# Side-chain changes in a minibinder against a Streptomyces CATRA-associated domain

The target is a CATRA-Associated Small Protein domain-containing protein from Streptomyces.

Target sequence: MDKWGLIERIARTERWLLVDADWLAVGEAFSLIHRARAAQDPAGVRAALAALEPLEQKQPRRVTNTLGPGVHSISDELNERRSALIVEVSGDPDEHREPPAREAAR

Starting binder sequence: SNLTKKQRKQVASIINEIKRLLKELEETGDAEKVESKFKNHVRDQPDPAFAVDAVVEALEEAKAEGLSEKETLERVLKSLIALQ

Every structure and every effect on binding described here is computed, so each is a plausible estimate rather than a measurement.

## L59Y

Replacing Leu59 in the binder's third helix with tyrosine is predicted to weaken binding greatly. The leucine rests against target Trp4, whereas the mutant cannot be placed reliably on the target. An aromatic ring can be a good partner for tryptophan, but this one is probably too bulky and rigid for the space. The starting design remains the current lead.

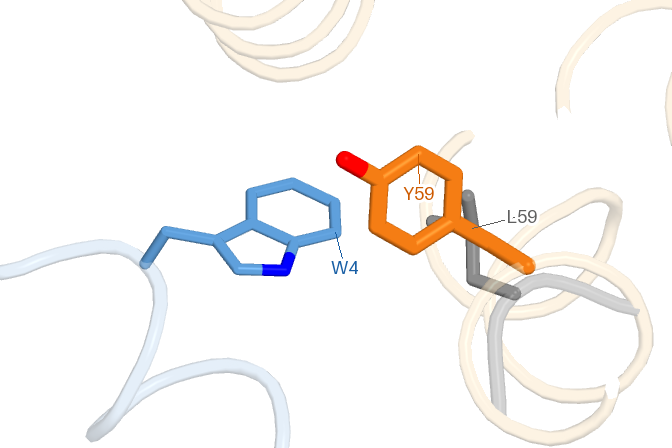
L59Y laid onto the earlier design's pose beside target Trp4, with the old side chain gray, the new one orange and the target residue blue. Dashes in these pictures mark polar contacts in a single prediction; the description keeps to bonds found in a majority of the models.

## K37R

With arginine in place of Lys37, in the second helix, the binder ranks about the same. Neither side chain makes a lasting contact with the target, and the positive charge is conserved, so there is little reason to expect a difference. The change is not kept.

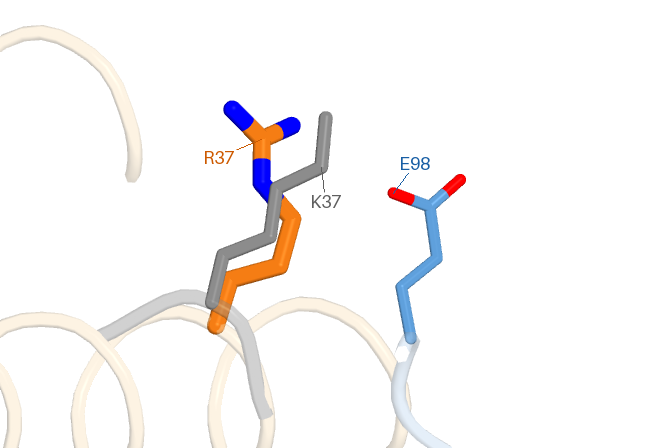
K37R, shown with target Glu98.

## D53M

The D53M mutant ranks far worse than the current lead. Binder Asp53, on the third helix, forms a salt bridge with target Arg82, and with methionine there the prediction finds no convincing binding mode. The likely cost is the loss of the carboxylate, since a hydrophobic side chain offers the arginine no counter-charge.

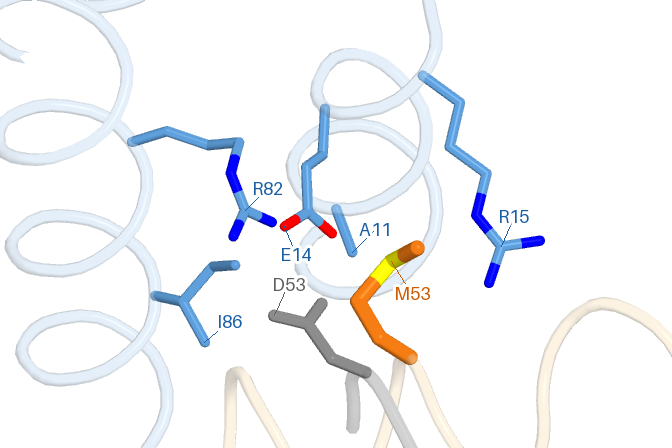
D53M among target Ala11, Glu14, Arg15, Arg82 and Ile86.

## D44A

Predicted binding is much weaker when Asp44, in the binder's second helix, is trimmed to alanine. The aspartate pairs with target Arg97, and without it the binder's position becomes uncertain. That ion pair may help orient this design, and the acid may also offset repulsion between neighboring binder Arg43 and the same target arginine.

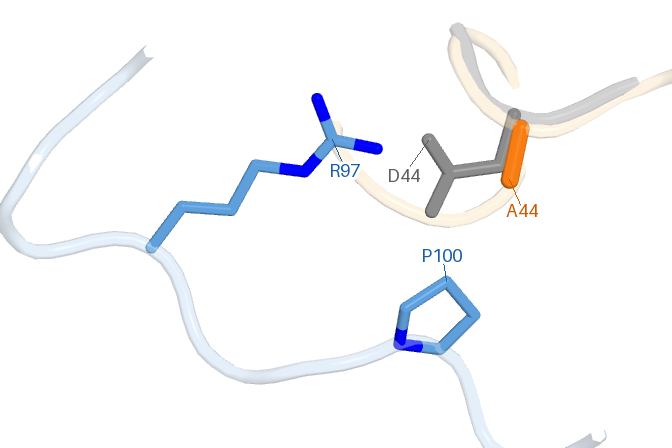
D44A overlaid on the earlier design's pose, with target Arg97 and Pro100.

## K39W

A tryptophan in place of binder Lys39 gives a mutant predicted to bind far worse. The lysine reaches from the second helix to lie against target Trp4, a sensible pairing because its methylene groups and its positive charge both suit an indole ring. The mutant has no well-defined complex, which suggests that a second indole cannot fit where the slender lysine does.

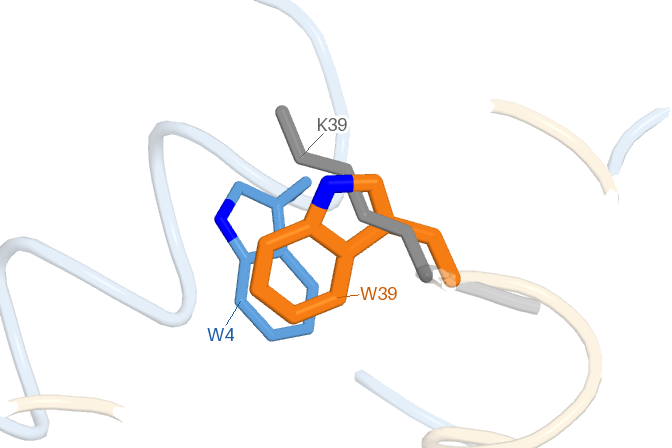
K39W superimposed on the earlier design's pose, next to target Trp4.

## L59M

Changing binder Leu59 to methionine is predicted to strengthen binding, and this mutant becomes the current lead. Met59 keeps the contact with target Trp4, while nearby binder Val56 loses its contact with target Ala11. With no new partner gained, the contacts alone do not explain the improvement. Methionine is unbranched and flexible, so it may follow the surface of the indole more closely than leucine or tyrosine can.

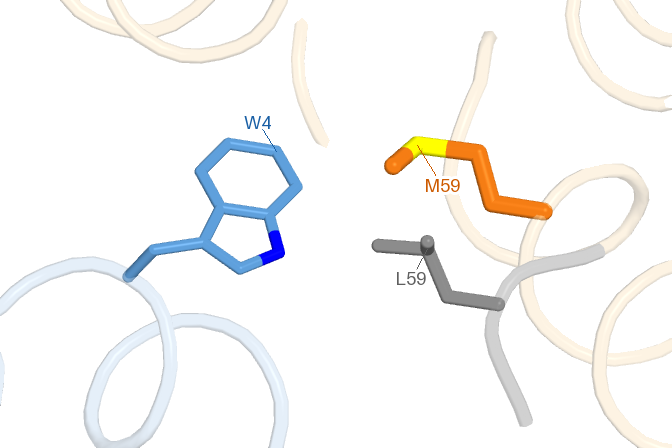
L59M beside target Trp4.

## V76I

The V76I mutant ranks better and takes over as the current lead, carrying Met59 with it. Position 76 lies in the binder's fourth helix, where neither valine nor isoleucine has a persistent target contact.

At the interface, binder Arg43 moves clear of the positive charge on target Lys3 and regains a salt bridge with target Asp94 that the starting design also has. The extra methylene might adjust the packing of the binder's own helices, but any link to these shifts is conjecture.

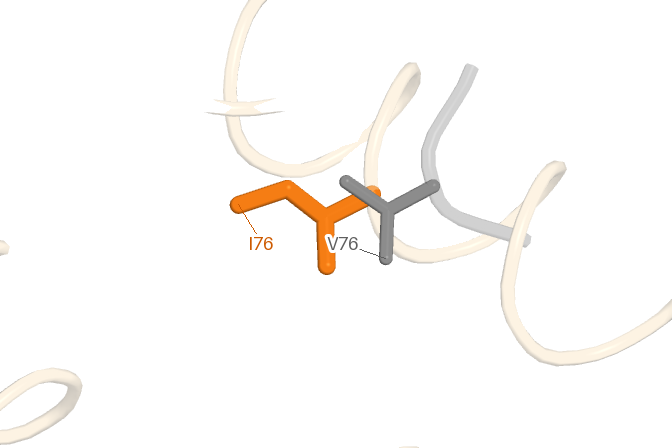
V76I, with no target residue near enough to be drawn.

## P48S

Serine in place of Pro48, early in the binder's third helix, makes predicted binding much weaker. The proline ring sits against target Ser90, and the mutant no longer docks in a dependable way. Proline provides both a compact nonpolar surface and a restrained backbone. Serine gives up both, and either loss could be responsible.

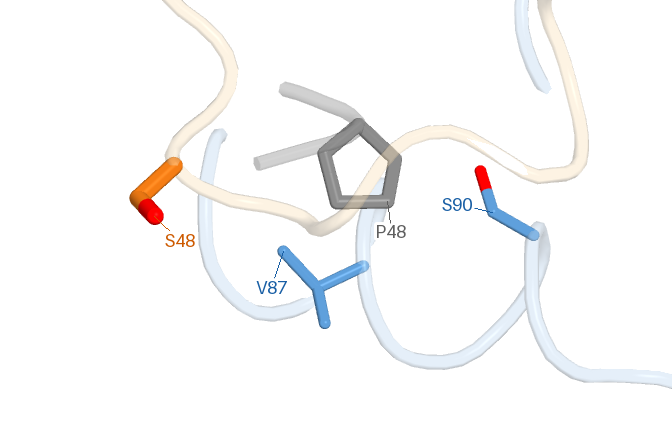
P48S laid onto the earlier design's pose, with target Val87 and Ser90.

## V56D

The binder ranks far worse with aspartate replacing Val56 on the third helix. In the current lead the valine only grazes target Glu8, Ala11 and Arg15, yet the change leaves no credible complex. Although target Arg15 might seem an inviting partner, the carboxylate would also lie near Glu8 and would probably have to shed water to fit between the helices.

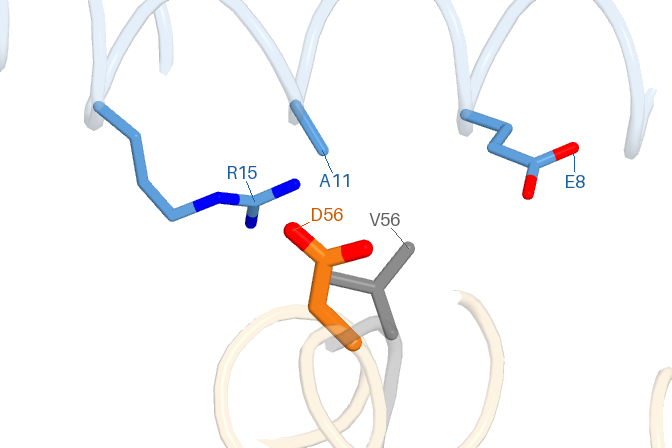
V56D overlaid on the earlier design's pose, facing target Glu8, Ala11 and Arg15.

## K39R

Exchanging binder Lys39 for arginine is predicted to weaken binding. Arg39 still lies against target Trp4 and even adds a salt bridge to target Asp2, but binder Arg43 again comes close to target Lys3. That repulsion, or a poorer fit of the broad guanidinium group against the indole, may outweigh the new ion pair. The penalty is milder than with tryptophan, consistent with a preference for a slim side chain here.

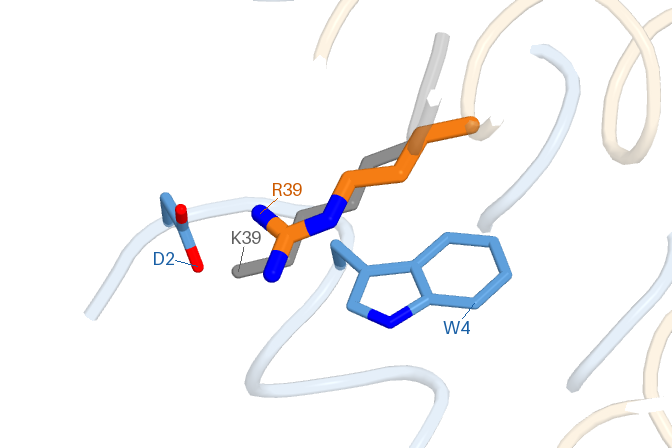
K39R with target Asp2 and Trp4.

## V56K

Lysine in place of binder Val56 gives a mutant that ranks far worse. The valine's light contacts with target Glu8, Ala11 and Arg15 give way to an unresolved binding mode. A lysine could in principle pair with Glu8, but it would also approach the target's arginines. Since both signs of charge fare badly, this spot seems to need something small and uncharged.

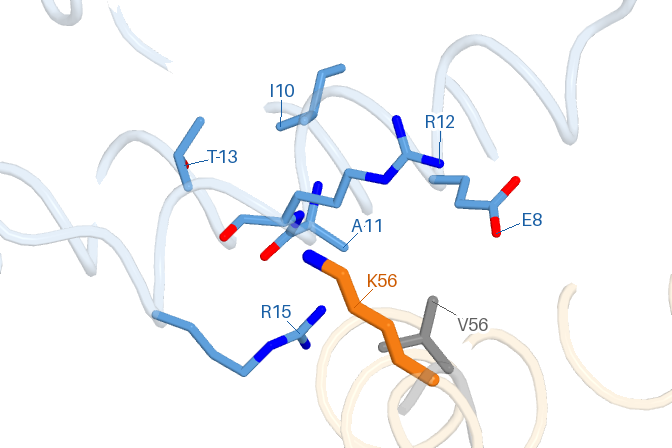
V56K superimposed on the earlier design's pose, with target residues including Glu8, Ala11, Arg12 and Arg15.

## V52M

The V52M mutant is predicted to bind far worse. Binder Val52, on the third helix, nestles among target Trp4, Ile7 and Ile86, a hydrophobic patch formed by two of the target's helices. With methionine, the binder finds no reliable seat. The side chain is still nonpolar, so the trouble is probably shape: the longer chain may overfill the space and hold the helices apart.

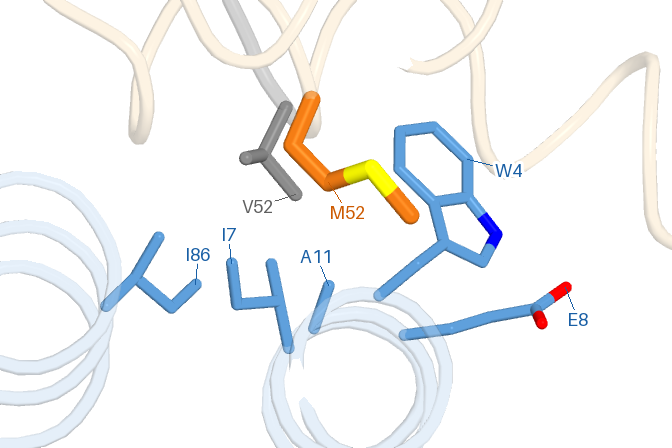
V52M among target Trp4, Ile7, Glu8, Ala11 and Ile86.

## D53Q

Predicted binding is far weaker when binder Asp53 becomes glutamine. The aspartate forms its salt bridge with target Arg82 at the price of sitting near the acidic target Glu14. Glutamine hydrogen-bonds to both, which looks like a tidy solution locally.

However, the ion pair is gone, and binder Arg43 also loses its contacts with target Trp4, Ile7 and Asp94 while approaching Lys3. Neutral hydrogen bonds apparently cannot replace the charge, and the disturbance seems to spread across the interface.

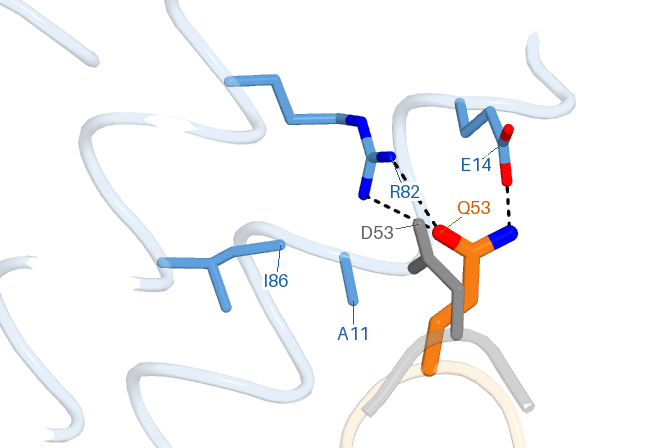
D53Q with target Ala11, Glu14, Arg82 and Ile86.

## E60K

Reversing the charge of binder Glu60 with lysine is predicted to weaken binding severely. From the third helix, the glutamate lies against target Glu8 and Arg12 and forms salt bridges with Arg12 and Arg15. The mutant yields no trustworthy arrangement of the two proteins. Lysine would relieve the repulsion from target Glu8, but facing the arginines with a positive charge presumably costs much more.

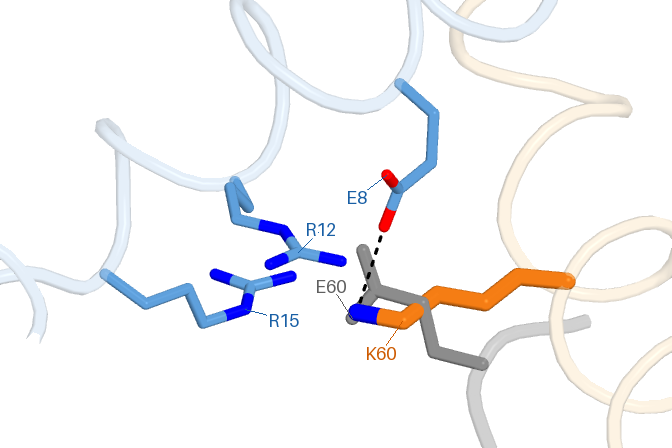
E60K opposite target Glu8, Arg12 and Arg15.

## P48Y

With tyrosine replacing binder Pro48, the mutant ranks far worse. The proline fits against target Ser90, whereas the tyrosine version cannot be positioned with any assurance. A small polar residue and a large aromatic one have now both done poorly, which points to proline's particular shape, or its hold on the backbone, as the useful property.

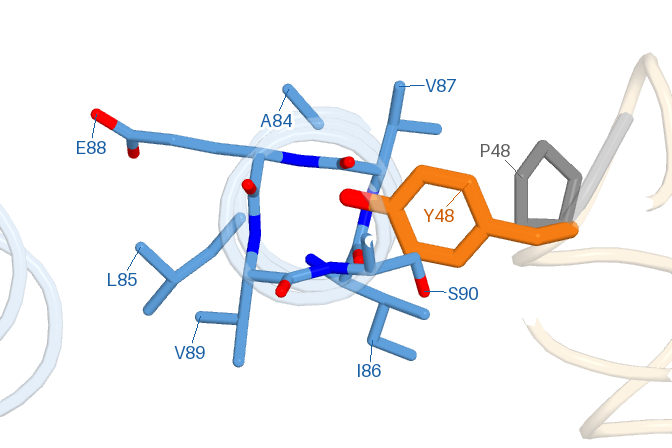
P48Y laid onto the earlier design's pose, alongside target residues Ala84 through Ser90.

## M59V

Shortening binder Met59 to valine makes predicted binding much weaker. Methionine reaches target Trp4, and with valine the complex is no longer well defined. Valine is probably too short to cover the indole, and its beta-branching is less comfortable in a helix. Together with the leucine and tyrosine results, this suggests a need for nonpolar reach without much bulk.

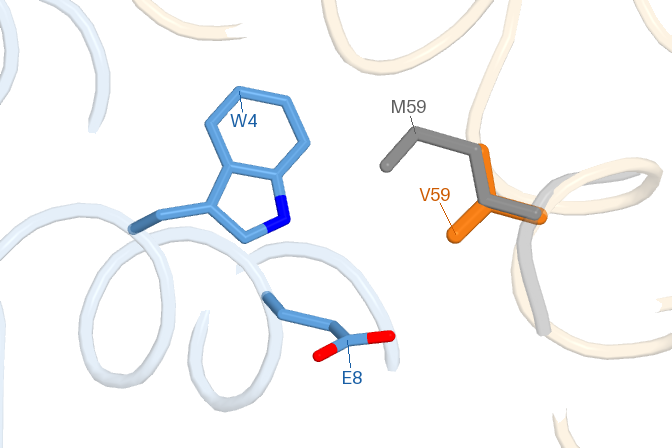
M59V overlaid on the earlier design's pose, with target Trp4 and Glu8.

## R43M

Methionine in place of Arg43, on the binder's second helix, is predicted to strengthen binding. The mutant becomes the current lead, retaining Met59 and Ile76.

The arginine lies along target Lys3, Trp4, Ile7 and Ser90, hydrogen-bonds to the backbone of Ser90 and Asp92, and forms a salt bridge with Asp94. It also brings its charge close to target Arg97. Methionine keeps only the packing against Lys3, Trp4 and Ile7. The most useful part of the arginine may therefore be its hydrocarbon stem, which methionine mimics without the charge repulsion or the cost of stripping water from a guanidinium group.

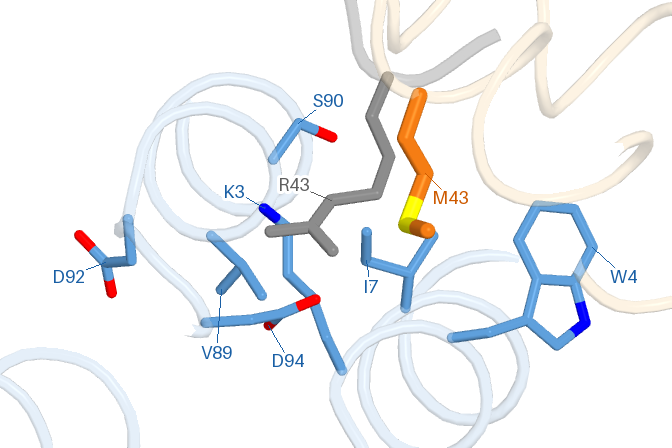
R43M with target Lys3, Trp4, Ile7, Val89, Ser90, Asp92 and Asp94.

## D53A

Cutting binder Asp53 back to alanine gives a mutant that ranks far worse. The salt bridge to target Arg82 disappears, and Ala53 merely brushes target Glu14. Binder Pro48 gains a contact with target Ile86, but binder Val52 loses that partner, and binder Glu57 and Glu60 lose their contact and salt bridge, respectively, with target Arg15.

Methionine, glutamine and alanine all remove the negative charge and all fare badly. The pairing with target Arg82 plausibly keeps the third helix in register.

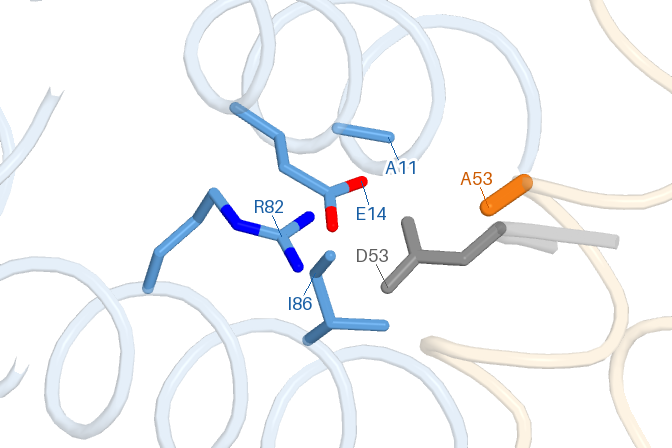
D53A near target Ala11, Glu14, Arg82 and Ile86.

## V52S

The binder is predicted to bind far worse with serine in place of Val52. Valine touches target Trp4, Ile7 and Ile86, while serine retains only Trp4. The smaller, polar side chain probably leaves the isoleucines poorly covered and puts a hydroxyl in greasy surroundings. Given the methionine result, both size and hydrophobicity seem to matter here.

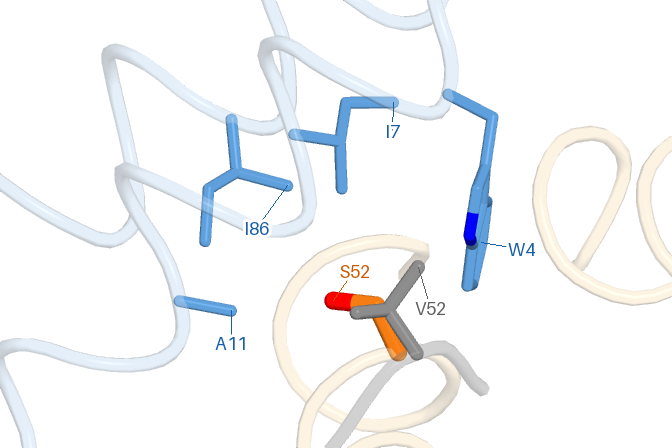
V52S with target Trp4, Ile7, Ala11 and Ile86.

## L59M/V76I/R43M

The best design overall carries L59M/V76I/R43M and ranks far better than the start, with a confidently predicted interface.

Final binder sequence: SNLTKKQRKQVASIINEIKRLLKELEETGDAEKVESKFKNHVMDQPDPAFAVDAVVEAMEEAKAEGLSEKETLERILKSLIALQ

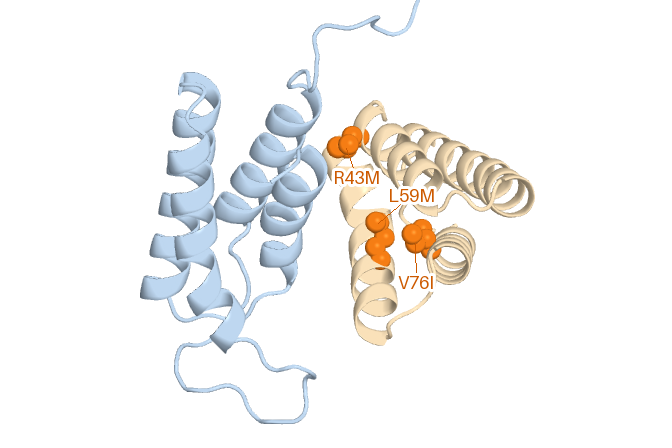
The whole L59M/V76I/R43M complex, with the target pale blue, the binder pale orange and the side chains that differ from the start as orange spheres.

The predictions favor a binder whose second and third helices surround target Trp4 and the adjoining Ile7 and Ile86 with closely fitting aliphatic side chains. Binder Lys39, Val42, Met43, Val52 and Met59 do this job. Positions 43 and 59 do best with flexible methionine, position 52 with compact valine and position 39 with lysine. Nearby, the binder is best served by Pro48 against target Val87 and Ser90, and by the small, uncharged Val56. Away from the interface, isoleucine is preferred to valine at position 76, for reasons that remain unclear.

Beside the hydrophobic patch, the predictions favor acids facing the target's arginines: binder Asp53 with Arg82, and binder Glu60 with Arg12 and Arg15, even though each has a target glutamate nearby. Binder Asp44 is also worth keeping, although its salt bridge to target Arg97 is not a feature of the final interface.

The binder changes to avoid, on this computed evidence, are large aromatics at 39, 48 or 59, serine at 48, a short side chain at 59, a longer or polar one at 52, a charge at 56, and removal of the negative charge at 53 or its reversal at 60.